Designing a minibinder against a Shewanella glutaredoxin domain-containing protein

The chemical problem at this site is to cover nonpolar side chains while satisfying the polar groups beside them. Leucine, isoleucine and phenylalanine lie among glutamines, acidic residues and exposed backbone, and any polar group that a binder shields from water needs a new partner. The target is a glutaredoxin domain-containing protein from an unclassified Shewanella, and the binder has 65 residues. Every structure and binding outcome here comes from prediction, and none from measurement.

Target sequence: MKQGLLLLLIGFCLYKAWQDFGPKPSLPPLYNEPYIAVYGRDSCGHTQRLLQGLKQQGIEPHYLNVDDMNIADSLRARMEKQNIETQRYNLPVVDVNASLTIRPTLASVQDSFLNQ

Starting binder: QQHQQNQPGSPENIARARRLIRNLKRMPVRPGAAPELYRRLLRRQARQRGIADPEAFVEIAMALA

The predicted pose of the binder on its target:
Amino acid sequence: MKQGLLLLLIGFCLYKAWQDFGPKPSLPPLYNEPYIAVYGRDSCGHTQRLLQGLKQQGIEPHYLNVDDMNIADSLRARMEKQNIETQRYNLPVVDVNASLTIRPTLASVQDSFLNQ
Amino acid sequence: QQHQQNQPGSPENIARARRLIRNLKRMPVRPGAAPELYRRLLRRQARQRGIADPEAFVEIAMALA
């Protein structure tokens, strides 16, 4: 009984924390079908390693090169809606079905897609 | 590493496998990659969730696909 009550309290606290500070799906998706989109640069090693890791897994993500000013401006607007710092940010930024993550690991990108 | 073991064929894990396969089928993939890609991702998910026999989970999930 005591351990069950503790688990319920922990679960409720985690739920409340997620409600208050968790990612909010307020963004419209970029595409109608489920997707993985990678914002980055050709010159960014972290971007290229993630793209190669996805390719080696057989996954074809949408690559959005932020050297195009329209792409960069769109990314900043979407990050601002999610309260993500936009003045300086690390690449790649990955969008999995309207959920933005900064510099995720390959594994976390796959997990995010599979759990949606 | 104190993960609680799960039976791969439990009703909870069967429901989980069906959802994972559905999501995997919607992923954009290269031709010829799908069975190996699905097996790799399912195996990884089984290990993350602490399933005691990930290979058995993968075979059950692939059979449900």

In the starting model, the binder's first helix lies against target Leu114. The following loop crosses target Gly58, Ile59 and Glu60, and the second helix reaches from target Gln57 to Asp111. Each trial makes one or more swaps in the parent sequence, meaning the best design so far, and is compared with it.

Trial 1. N6H is predicted to bind far worse and is discarded. Binder Asn6 lies in a loop near the N terminus and has no lasting contact with the target, yet with histidine there the complex cannot be modelled reliably. The contacts offer no explanation.

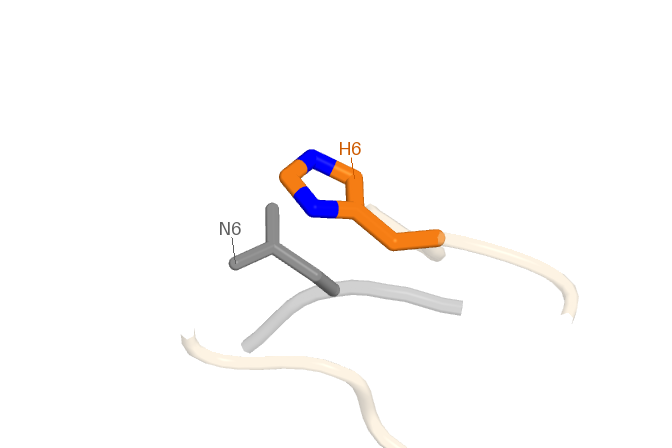
The N6H swap, with no target residue near enough to draw; close-ups show the old side chain in gray, the new one in orange and target residues in blue. Only one of the repeated predictions is pictured each time, with dashes for its possible hydrogen bonds; the description keeps to bonds found in a majority of the models.

Trial 2. L37F scores above the parent sequence and is carried forward. On the binder's second helix, phenylalanine rests against target Gln57 and Ile59, as leucine does. Binder Val29 gains contacts with target Gly58 and Ile59, and binder Met27 with Leu114, while binder Arg40 and Gln45 each lose a packing contact. The larger ring may help the neighbouring loop settle onto the nonpolar surface.

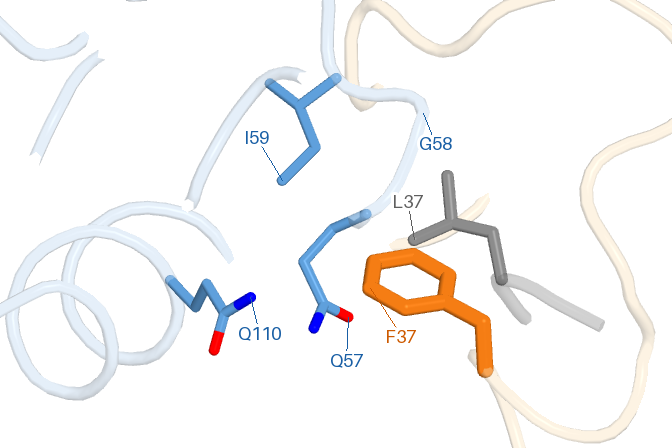
L37F beside target Gln57, Gly58, Ile59 and Gln110.

Trial 3. With R44K, computed binding goes down, so arginine stays. From the second helix, binder Arg44 forms a salt bridge with target Asp111 and hydrogen bonds to Gln110 and the backbone of Ala107. Lysine only grazes Ala107 and Gln110. Charge alone seems insufficient: arginine's longer reach and branched guanidinium group can serve several acceptors at once.

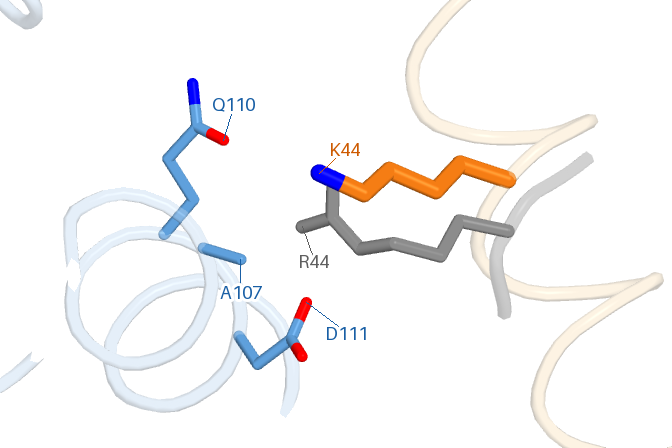
R44K with target Ala107, Gln110 and Asp111.

Trial 4. M27A+V29M underperforms badly in silico and is dropped. In the parent sequence's loop, Met27 touches target Ile59, Phe113 and Leu114, and Val29 touches target Gly58 and Ile59. The variant has no dependable placement on the target. Alanine may leave the nonpolar patch uncovered, or methionine at 29 may crowd the loop; the trial cannot separate these effects.

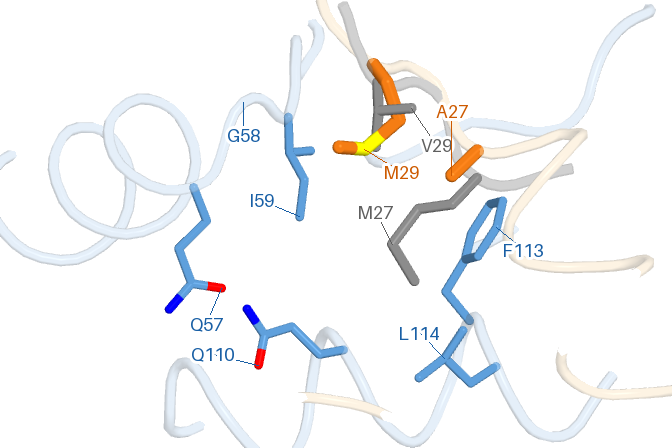
M27A+V29M among target residues including Gly58, Ile59, Phe113 and Leu114.

Trial 5. N23M is predicted to diminish binding and is not kept. Asn23, on the binder's first helix, lies against target Leu114 and hydrogen bonds to its backbone. Methionine loses that bond but spreads across target Phe113, Leu114 and Gln116. Wider coverage brings no benefit, perhaps because this edge of the site suits a compact polar side chain.

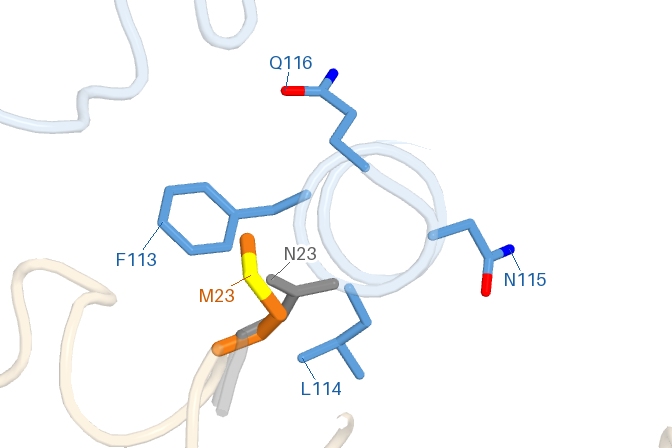
N23M near target Phe113, Leu114, Asn115 and Gln116.

Trial 6. P28V+Q48K scores below the parent sequence, which stands. Binder Pro28 touches target Tyr35 and Phe113 and shares a backbone hydrogen bond with Glu60, whereas valine touches only Gly58 as the loop's contacts shift. On the second helix, Lys48 replaces glutamine's hydrogen bond to target Asp111 with a salt bridge. Losing proline's rigidity may outweigh the new charge pair, although neither swap is tested alone.

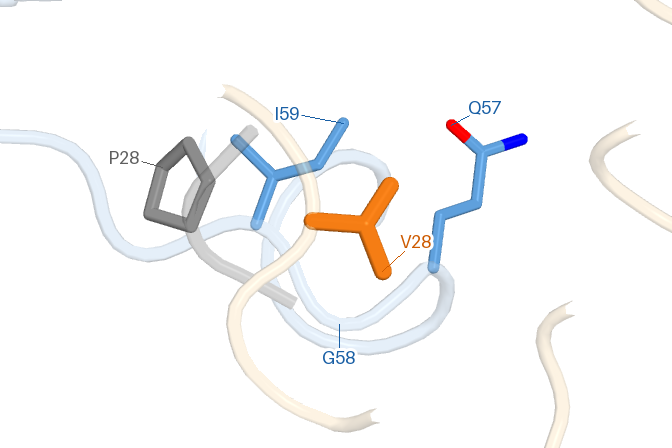
P28V near target Gln57, Gly58 and Ile59, with the old binder laid onto the new pose.

Trial 7. R30Y is predicted to bind worse and is set aside. Both residues let the binder's loop keep its backbone hydrogen bond to target Gly58. Tyrosine, however, loses arginine's hydrogen bond to the target's Lys55 backbone and its contact with Glu60. A flexible, positive side chain probably fits better between a backbone carbonyl and an acid than a neutral ring does.

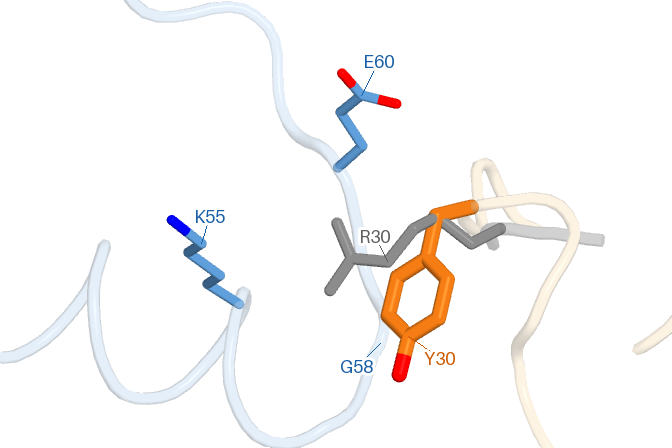
R30Y with target Lys55, Gly58 and Glu60.

Trial 8. Computed binding goes down sharply with F37T+Q45L, and neither swap is retained. Binder Phe37 covers target Gln57 and Ile59, and binder Gln45 hydrogen bonds to target Asp111; the variant's position on the target is uncertain. Threonine offers much less nonpolar surface, and leucine cannot donate a hydrogen bond to a carboxylate. Either change to the second helix could be responsible.

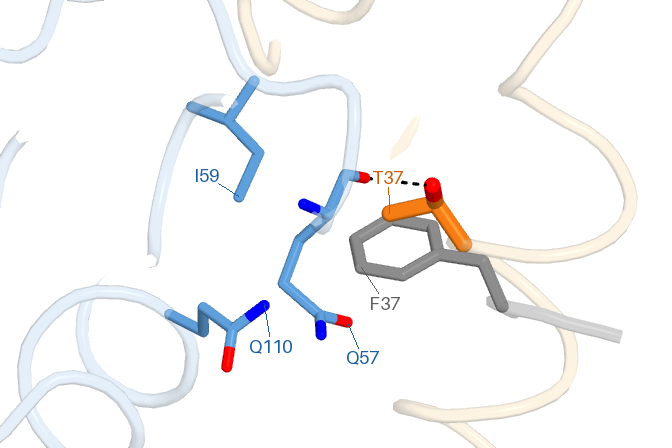
F37T beside target Gln57, Ile59 and Gln110.

Trial 9. N23K underperforms the parent sequence in silico, so asparagine remains. Lysine preserves both the contact with target Leu114 and the hydrogen bond to its backbone, but binder Met27 loses touch with target Ile59 and Leu114, and binder Val29 with Ile59. The bond alone is evidently not enough. Lysine and methionine are both longer than asparagine, which suggests that a short side chain fits best.

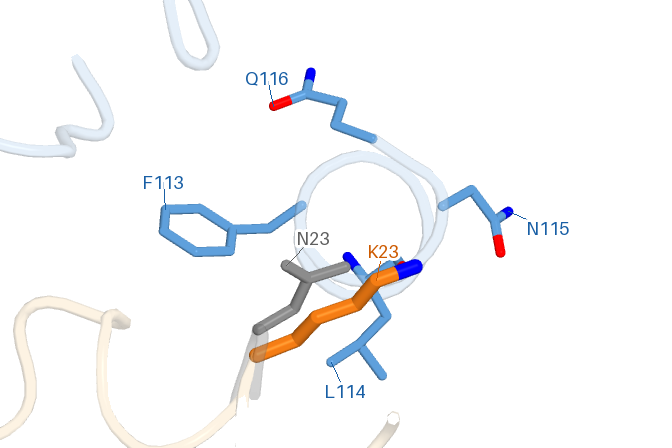
N23K near target Phe113, Leu114, Asn115 and Gln116.

Trial 10. M27T is predicted to bind much worse and is rejected. Methionine's contacts with target Ile59, Phe113 and Leu114 give way to a complex that cannot be placed with confidence. This swap isolates binder position 27. Short, branched and partly polar, threonine probably cannot span the patch as the flexible methionine does.

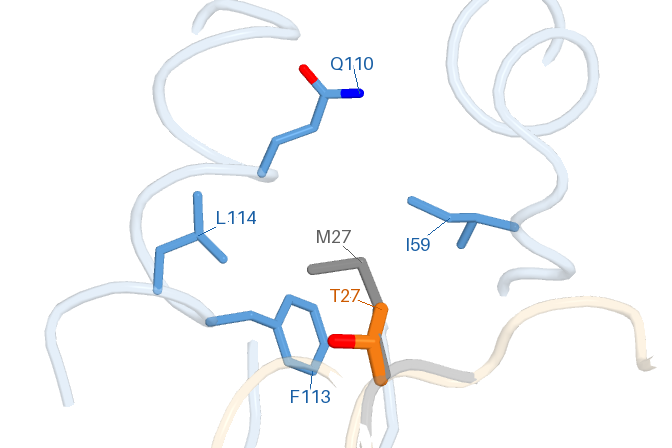
M27T facing target Ile59, Gln110, Phe113 and Leu114.

Trial 11. R19M+M27V scores far below the parent sequence and is abandoned. No reliable binding arrangement emerges. Arg19, on the binder's first helix, has no persistent target contact, so suspicion falls on the loss of Met27, though both swaps may contribute. Valine is nonpolar but, like alanine and threonine, short, hinting that reach matters here.

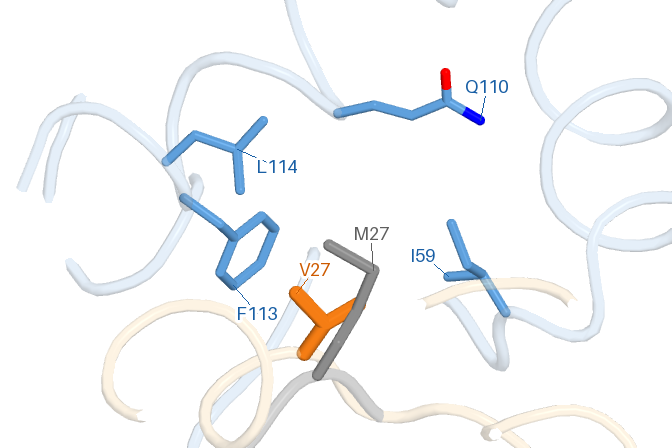
M27V facing target Ile59, Gln110, Phe113 and Leu114.

Trial 12. R40K is predicted to boost binding and joins Phe37 in the parent sequence. On the binder's second helix, Arg40 hydrogen bonds to target Gln57, while lysine merely brushes it and keeps the positive charge. The contacts do not explain the gain, but this hydrogen bond appears dispensable.

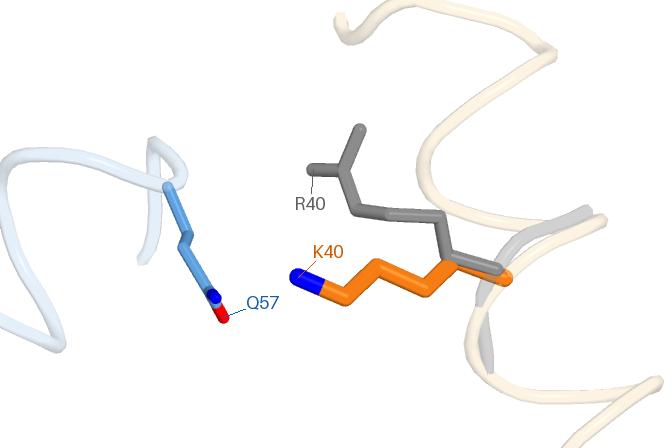
R40K beside target Gln57.

Trial 13. P28Y+K40S greatly underperforms in silico and is not adopted. Binder Tyr28 lies over target Gln57, Gly58 and Ile59 and hydrogen bonds to Gln57, giving up proline's contacts with Tyr35, Phe113 and Glu60. The backbone bond to target Gly58 passes from binder Arg30 to Val29, and Ser40 makes no regular contact. As in trial 6, replacing proline accompanies a slip in the loop's alignment, a plausible cause, although serine's share is unknown.

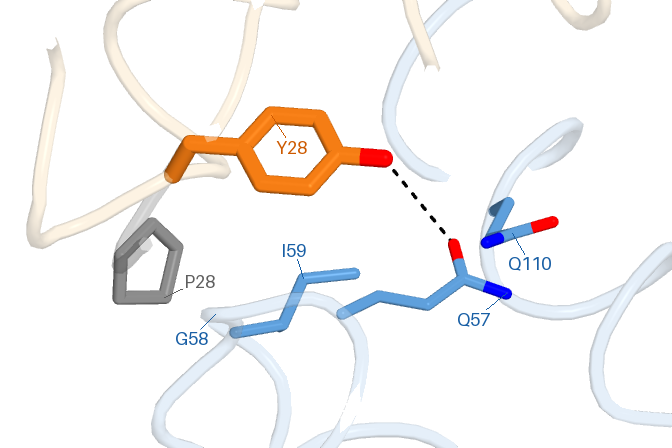
P28Y with target Gln57, Gly58, Ile59 and Gln110, the old binder laid onto the new pose.

Trial 14. R16F leaves computed binding about level, and the parent sequence is retained. On the binder's first helix, Arg16 stays clear of the target and phenylalanine only skims target Asn115. A hydrogen bond to Asn115 passes from binder Arg49 to Gln45. The ring probably finds too little surface to cover at this polar rim.

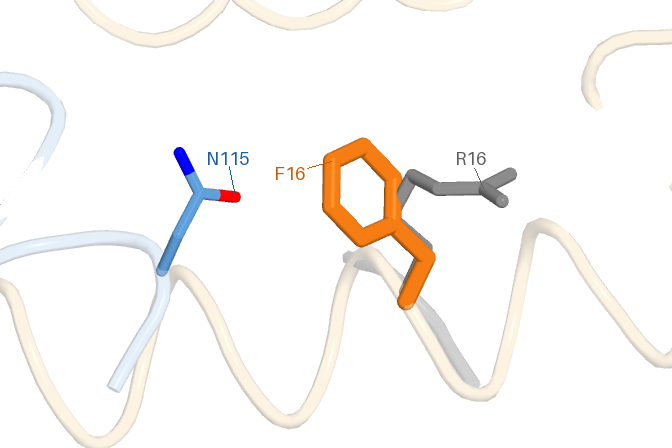
R16F near target Asn115.

Trial 15. N6H+F37L is predicted to diminish binding greatly and is discarded. The swaps alter the binder's distant N-terminal loop and shrink the side chain against target Gln57 and Ile59, and no trustworthy complex results. N6H alone has a similar effect in trial 1, so it is the likelier cause, though trial 2 suggests that leucine could add to the loss.

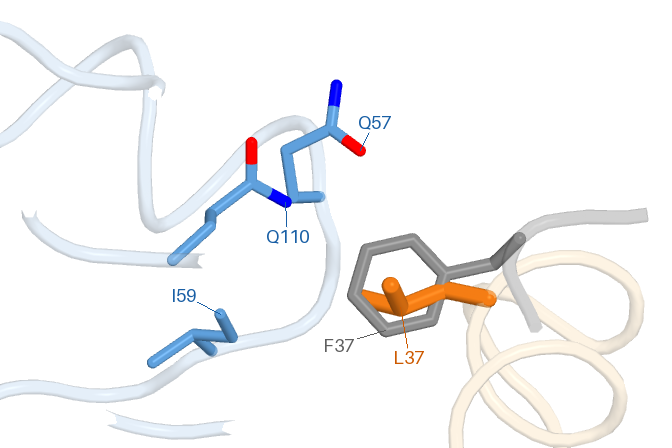
F37L beside target Gln57, Ile59 and Gln110.

Trial 16. P35E+F37L outperforms the parent sequence in silico by a wide margin, and both swaps are kept. Binder Leu37 meets target Gln57 and Ile59 as phenylalanine does, and neither proline nor glutamate at binder position 35 holds a target contact. Binder Met27 loses its contact with target Leu114, and Val29 with Ile59, so the contacts do not account for the gain. Glutamate may stabilize the start of the second helix, but without a separate test neither swap can take the credit.

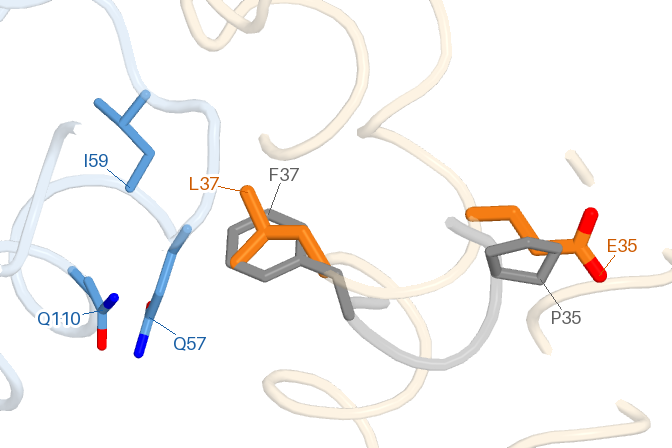
P35E+F37L with target Gln57, Ile59 and Gln110.

The best design is that of trial 16. It differs from the start by P35E+R40K, position 37 having returned to leucine. It is predicted to bind far better than the start, with a confidently modelled interface.

Final binder: QQHQQNQPGSPENIARARRLIRNLKRMPVRPGAAEELYRKLLRRQARQRGIADPEAFVEIAMALA

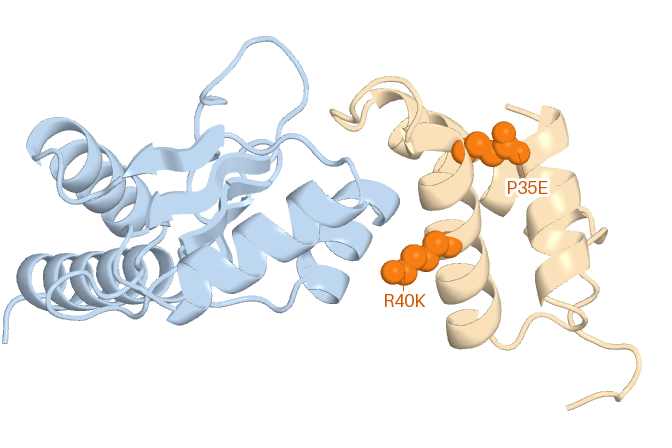
The whole final complex, with the target in pale blue, the binder in pale orange and side chains that differ from the start as orange spheres.

For this target, the predictions favor a nonpolar centre with well-matched polar edges. Binder Met27 supplies a long, flexible side chain against target Ile59 and Phe113, position 37 suits leucine or phenylalanine beside target Ile59, and binder Leu20, Leu24 and Leu41, none of them varied, surround target Leu114. Binder Pro28 and Arg30 align the loop through backbone bonds to target Glu60 and Gly58. Among the polar positions, the models prefer compact Asn23 at the target's Leu114 backbone and Arg44 at target Gln110 and Asp111, with binder Gln45 and Gln48 also bonding to Asp111. Lysine is favored over arginine at binder position 40, and Glu35 is supported only together with Leu37.

The predictions argue against short side chains at binder position 27, longer ones at 23, tyrosine at 30, lysine at 44 and histidine at 6, and, less directly, against replacing Pro28. Extra contacts or an added salt bridge do not by themselves promise better predicted binding.